# Designing a minibinder against a DNA-mimic protein

A surface crowded with carboxylates poses an awkward chemical problem: they are well hydrated, and a partner must compensate for any water it displaces. The target here, a dsDNA-mimic protein from Marinobacteraceae, presented such a site to a 69-residue helical minibinder. All structures and binding changes below were predicted by computation, not observed.

Target: MQVRFTAKPEHQEAWKTILNGLCEDFESGMAFQDRMLEHFGEEVDACLEELLESWGTEVFYVETWEQEGNRFLFEIPATSDWEDLVEDLKKLFLLCPVSDLVIEFIPDGDE

Starting binder: PSEEEVFREAEEALARLEARGAEDIEAREGLEEILFYRRRYLLFAEKGNPERARKYLAKLRRAVRRALQ

Predicted complex (target, then binder):
């Protein structure tokens, strides 16, 4: 599943730190929550907490991420309930906020 | 269970987990978990958010009991 968005200029370094922690440093879901609280505040933290309780911390197992200018792209594991996950992810990312948010389920080529 | 009792048991749990050594992945996860829940409890109690504070106290208690069993 792929998430793409534009971050505000003041959030660019925060998103790099967060995504690098999730992908390259294999940080725990607890460390991720604390970074999100630090950079985006209590409303985002509360929303993220509910999301993680519903879906588990492994929903943010970032497999890859990239940045081009002020656009971010990251990939996470797909789930059979992806439509409900997309709705919960939208709630979270719009609170940060981000703009031009696109969340796509990428069907695997295995048939 | 009183706050004081939970915090006392948390200190015992942390000591026990630290004694298991750095290569014990389960002990490291338990230690990180207890520290995280205690930190969040104190934060939301200080900010006057009793609902979230109580939630993290309950999570802390469960993590502590798991470590002490």
């Amino acid at each position: 599943m792929q998430v793409r968005f534009t971050a505000k200029p003041e959030h660019q370094e925060a998103w790099k730190t967060i995504l690098n922690g999730l992908c390259e440093d294999f940080e725990s879901g607890m460390a991720f929550q604390d970074r999100m609280l630090e950079h985006f505040g209590e409303e985002v933290d509360a929303c993220l907490e509910e999301l993680l309780e519903s879906w588990g911390t492994e929903v943010f197992y970032v497999e890859t991420w990239e940045q081009e200018g002020n656009r971010f792209l990251f990939e996470i594991p797909a789930t059979s309930d992806w439509e409900d996950l997309v709705e919960d992810l939208k709630k979270l990312f719009l609170l940060c906020p981000v703009s031009d948010l696109v969340i796509e389920f990428i069907p695997d080529g295995d048939e | 269970p009183s706050e004081e009792e939970v915090f006392r048991e948390a200190e015992e749990a942390l000591a026990r987990l630290e004694a298991r050594g750095a290569e014990d992945i389960e002990a490291r996860e338990g230690l990180e978990e207890i520290l995280f829940y205690r930190r969040r409890y104190l934060l939301f109690a200080e900010k006057g958010n009793p609902e979230r504070a109580r939630k993290y106290l309950a999570k802390l208690r469960r993590a502590v009991r798991r470590a002490l069993q």

Initially, binder helix 2 laid E32, E33 and F36 against target M30, while its R39, R40 and K47 paired with acids among target D34, D45 and E42. From helix 3, R52, K55, Y56 and K59 engaged the target's D45–E53 stretch. Every substitution was in the binder, and each trial was compared with the parent, the best design up to then.

## Trial 1

With E32->Q, R52->V and K55->R, predicted binding got worse. Valine could not replace R52's salt bridges to target D45 and E49, and R55, although still positive, lost the lysine's links to E49 and E53. Q32 gave up a hydrogen bond to target S28. The lost charge pairs plausibly contributed.

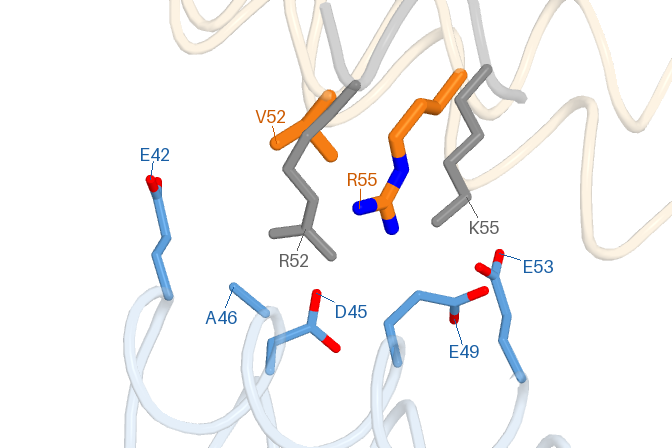
R52->V and K55->R near target D45, E49 and E53, with old side chains gray, new ones orange and target residues blue. These views use one predicted model apiece and draw its polar contacts as dashes; the text counts only contacts that most of the models share.

## Trial 2

After F36->L, R40->K and K55->M, the modelled binder ended up binding far worse, with no reliable placement. F36 had rested on target M30, Q33 and D34, and R40 had bridged D34 and D45. Lysine keeps the charge but lacks arginine's broad hydrogen-bonding group, while methionine cannot form K55's salt bridges.

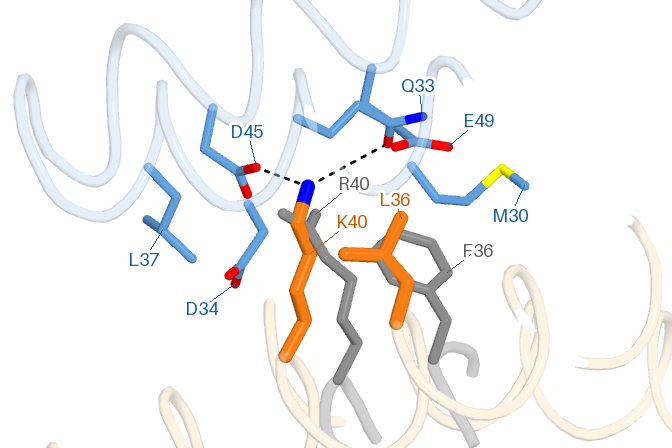
R40->K and F36->L near target M30, Q33, D34 and D45.

## Trial 3

The interface after E32->F, E33->F and F44->Y was predicted to be far more stable, and this became the parent. The binder shifted: where the glutamates had leaned on target M30, F32 now covered G29, Q33, L52 and T57, and F33 met L52, E53 and T57. Y44's new hydroxyl hydrogen-bonded to target E42.

Binder R28 also gained a salt bridge to target E58, and E29 hydrogen-bonded to T57, although R52 let go of D45. Shedding negative charge while burying target L52 probably helped, but no substitution was tested alone.

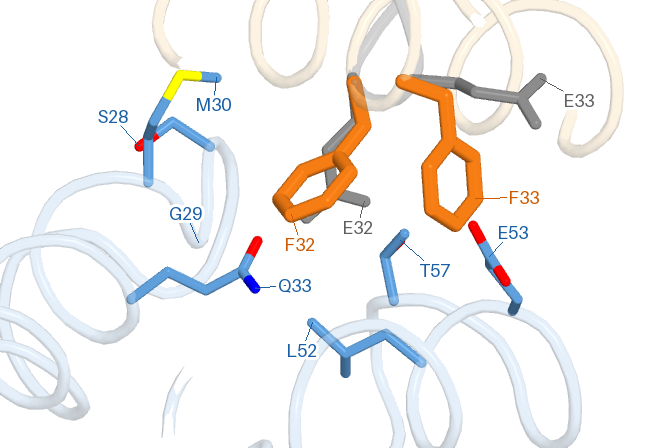
E32->F and E33->F near target M30, L52 and T57, with the old binder laid onto the new pose.

## Trial 4

Predicted binding fell steeply with E29->Q, R39->Y and R40->M, and the complex became uncertain. E29 had contacted target G56 and T57. Both arginines had paired with target D34, and R40 also reached D45 and the Q33 backbone, so removing their charges likely left these acids poorly compensated.

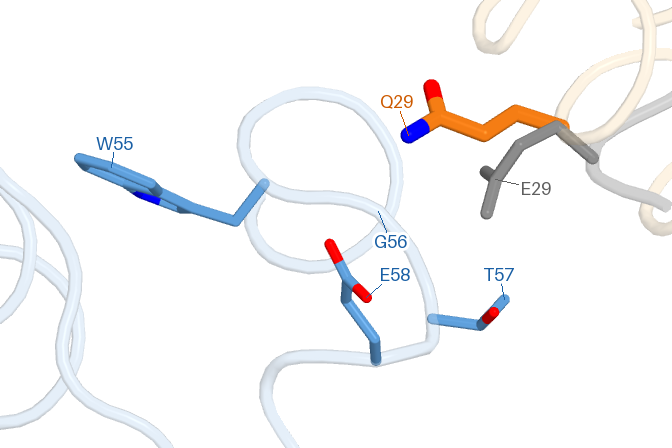
E29->Q near target G56, T57 and E58.

## Trial 5

When it came to R28->K, R40->D and Y56->M, computed binding got much worse, leaving no trustworthy pose. Aspartate would put negative charge beside target D34 and D45, where repulsion is likely. Methionine lacks the hydroxyl Y56 had offered target E49, and the shorter K28 might not reach E58.

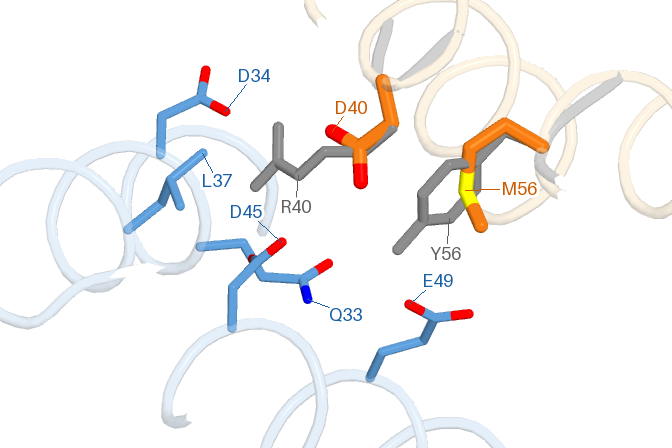
R40->D and Y56->M near target D34, D45 and E49, with the variant laid onto the earlier pose.

## Trial 6

As for F33->S, F36->G and K59->N, the binder was predicted to bind far worse and could not be placed with confidence. The substitutions stripped away the rings covering target L52 and M30, along with K59's charge opposite E49 and E53. Glycine may also have loosened helix 2.

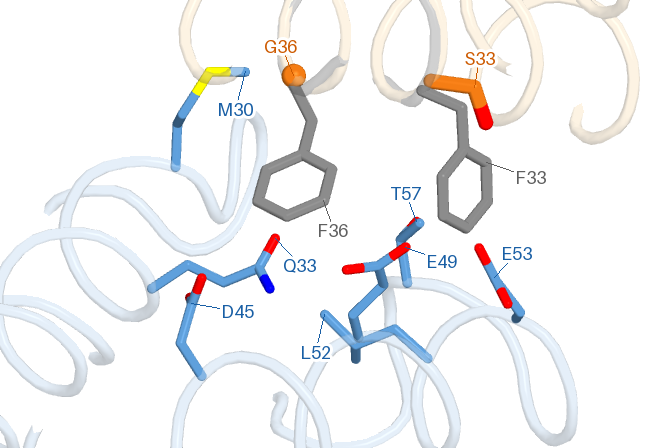
F36->G and F33->S near target M30, Q33 and L52, with the variant laid onto the earlier pose.

## Trial 7

R39->K, Y44->F and K55->R left a less stable modelled interface. K39 kept the salt bridge to target D34 but no longer lay against M30, and F44 lost the hydrogen bond to E42. Position 55 contributed little contact before or after. Even these conservative substitutions seemed to loosen the fit, as binder F32 also left target L52.

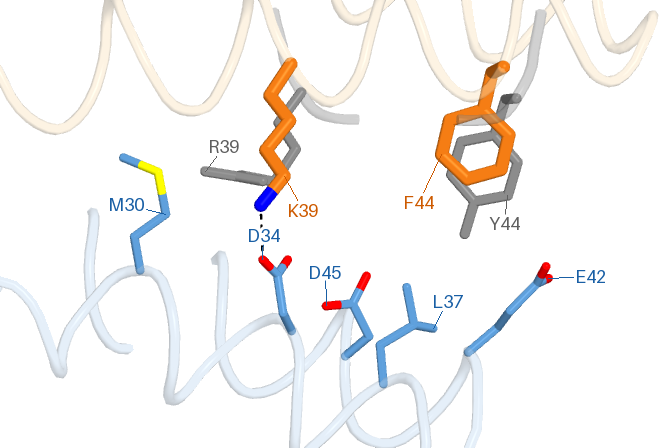
R39->K and Y44->F near target M30, D34 and E42.

## Trial 8

Expected binding dropped sharply with E29->I, Y44->F and K59->Y, and no dependable pose emerged. The parent had used these side chains for hydrogen bonds to target T57 and E42 and salt bridges to E49 and E53. Greasier replacements presumably suited those polar partners poorly.

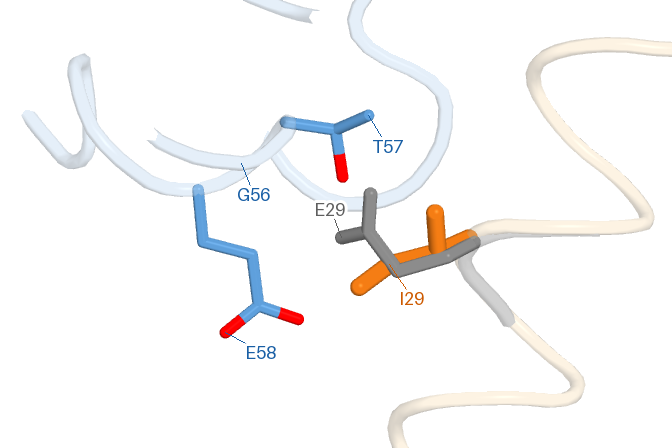
E29->I near target G56, T57 and E58, with the variant laid onto the earlier pose.

## Trial 9

With E29->I, F32->A and Y44->F, predicted binding got far worse. The binder shifted, A32 touched only target M30, and I29 and F44 merely grazed the surface. The unchanged F33 came off target L52 and E53, while some starting contacts returned, suggesting that F32's ring had helped hold the newer pose.

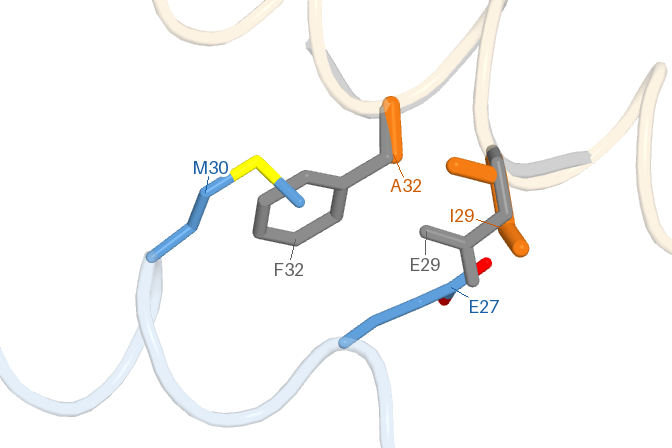
F32->A and E29->I near target E27 and M30, with the old binder laid onto the new pose.

## Trial 10

After F36->N, Y44->F and R52->L, the modelled binder ended up binding much worse. N36 retained target M30 but not Q33 or E49, and target E42 lost its hydrogen bond from Y44 and its salt bridge from R52. Binder R40 also left the Q33 backbone, perhaps because its neighbouring ring was gone.

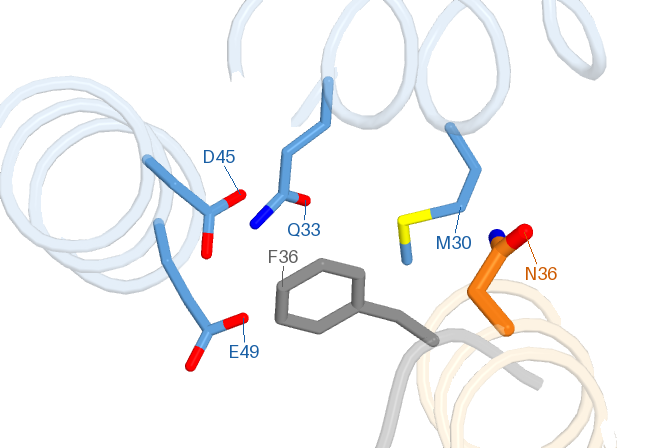
F36->N near target M30, Q33 and E49.

## Trial 11

The interface after R28->I, Y37->H and R40->K was computed to be far less stable, with no convincing arrangement. Isoleucine could not pair with target E58, and histidine may have been too short for Y37's hydrogen bond to E53. As in trial 2, a design with lysine at 40 fared badly, though again it carried other substitutions.

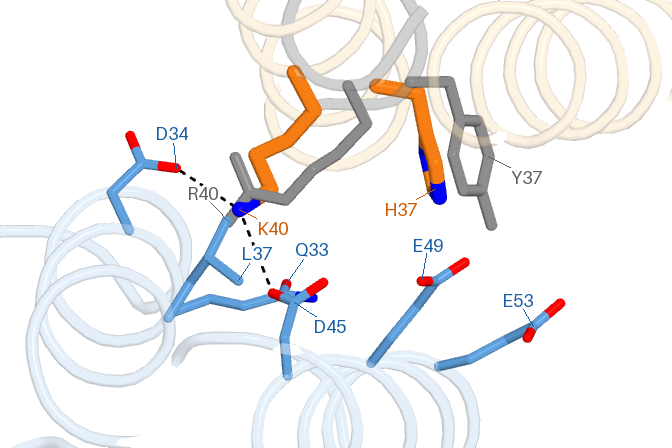
R40->K and Y37->H near target D34, D45 and E53.

## Trial 12

Predicted binding went up with E29->R, Y56->H and V64->A, making this the parent. R29 traded the glutamate's contacts at target G56 and T57 for a salt bridge to E58, taking over from R28, which now hydrogen-bonded to target Y61. H56 preserved the tyrosine's contacts with E49, and position 64 stayed off the interface. Charge reversal beside an acidic surface is the likeliest explanation, although it was not isolated.

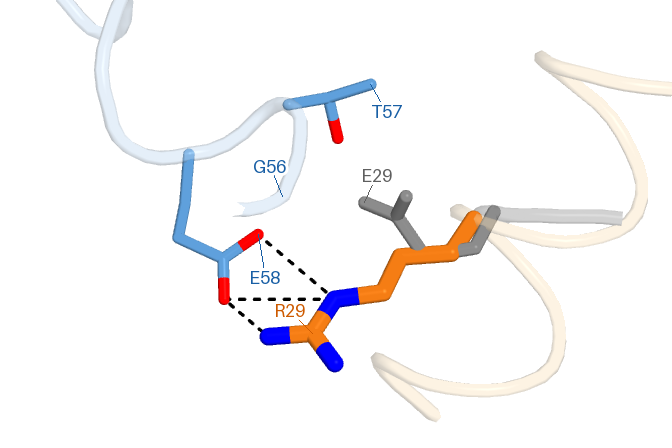
E29->R near target G56, T57 and E58.

## Trial 13

When it came to R40->I, Y44->W and K59->F, computed binding got far worse and the placement became unreliable. Hydrophobic side chains could not supply R40's salt bridges to target D34 and D45, or K59's to E49 and E53. Tryptophan also added bulk where Y44 had rested on target E42.

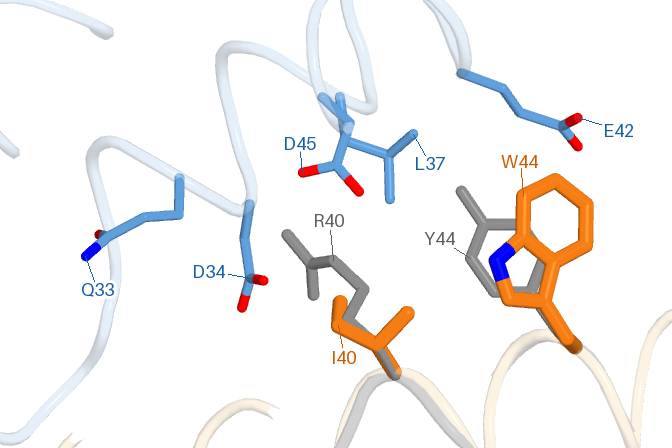
R40->I and Y44->W near target D34, E42 and D45, with the variant laid onto the earlier pose.

## Trial 14

As for F32->Y, R39->S and R40->Y, the binder was expected to bind far worse, without a credible pose. Y32 added a hydroxyl to a ring nestled among target E27, M30, Q33, L52 and T57. Its effect could not be judged, since target D34 simultaneously lost its arginine partners.

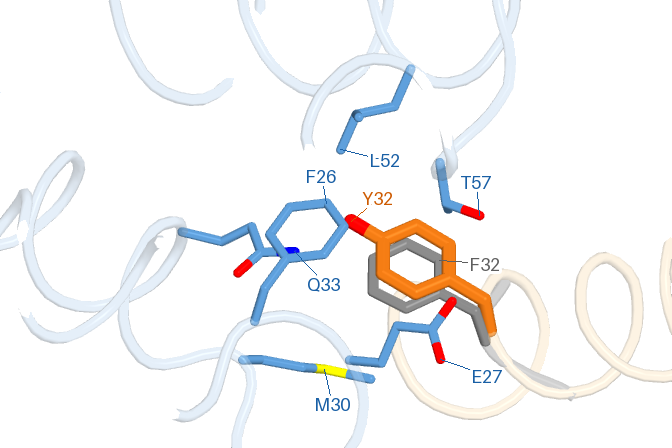
F32->Y near target M30, L52 and T57, with the variant laid onto the earlier pose.

## Trial 15

F32->A, A45->S and H56->Y gave a much less stable predicted interface. Position 45 made no lasting contact, and Y56 held target E49 as histidine had. As in trial 9, the binder shifted, A32 reached only target M30, and F33 left L52 and E53. The repetition pointed to loss of the F32 ring as the main cause.

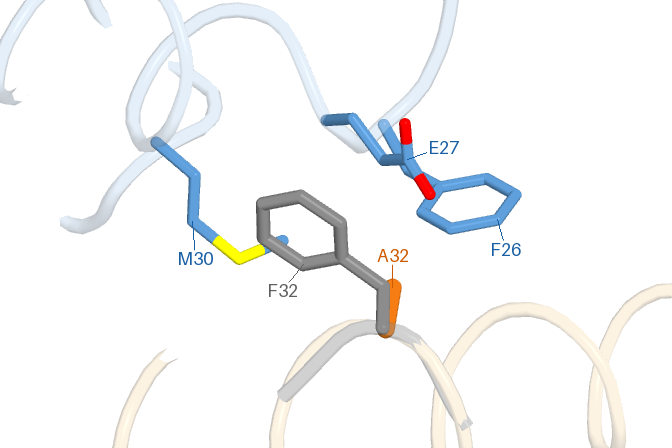
F32->A near target F26, E27 and M30, with the old binder laid onto the new pose.

## Trial 16

Modelled binding fell steeply with R28->I, R39->L and H56->Y, leaving the pose uncertain. R28 had engaged target E27 and Y61, and R39 had paired with D34. Since tyrosine at 56 had served in earlier parents, the lost arginines were the likelier cause.

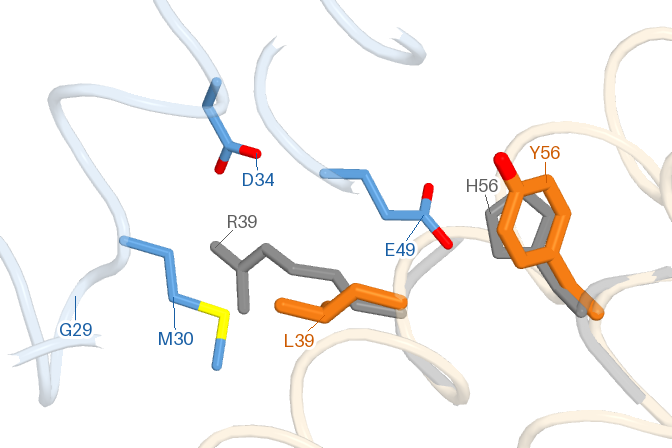
R39->L and H56->Y near target D34 and E49, with the variant laid onto the earlier pose.

## What this target wants

The best design came from trial 12 and carried E29->R, E32->F, E33->F, F44->Y, Y56->H and V64->A. Its interface was confidently modelled, and it was predicted to bind far better than the start.

Final binder: PSEEEVFREAEEALARLEARGAEDIEARRGLFFILFYRRRYLLYAEKGNPERARKHLAKLRRAARRALQ

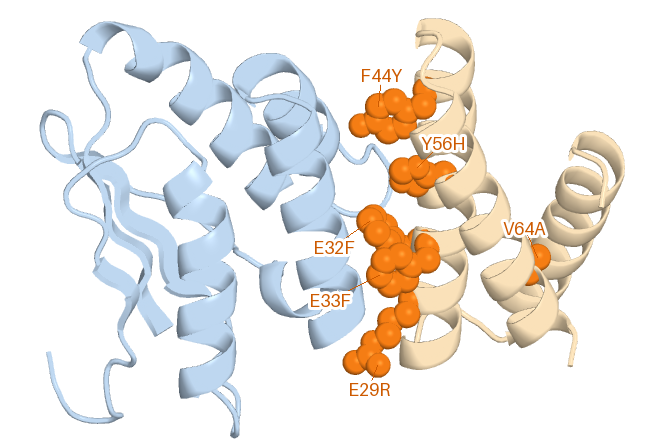
The final complex, with the target pale blue, the binder pale orange and side chains that differ from the start as orange spheres.

The predictions favor an aromatic cluster flanked by positive charge. Binder F32, F33 and F36 covered the target's M30, Q33, L52 and T57, with the clearest evidence for a large ring at 32. Arginines suited positions 28 and 29, facing target E27 and E58, and 39 and 40, facing D34 and, for R40, D45. Binder K47 and R52 paired with target E42, beside Y44, while Y37, H56 and K59 supplied hydrogen bonds or charge to E49 and E53.

They disfavor shrinking the rings, adding acids opposite target acids, or exchanging salt bridges for hydrophobic bulk. Every variant lacking R40 lost a reliable pose, even with lysine in its place. Because substitutions always came in groups, these preferences are better supported as a pattern than at any single position.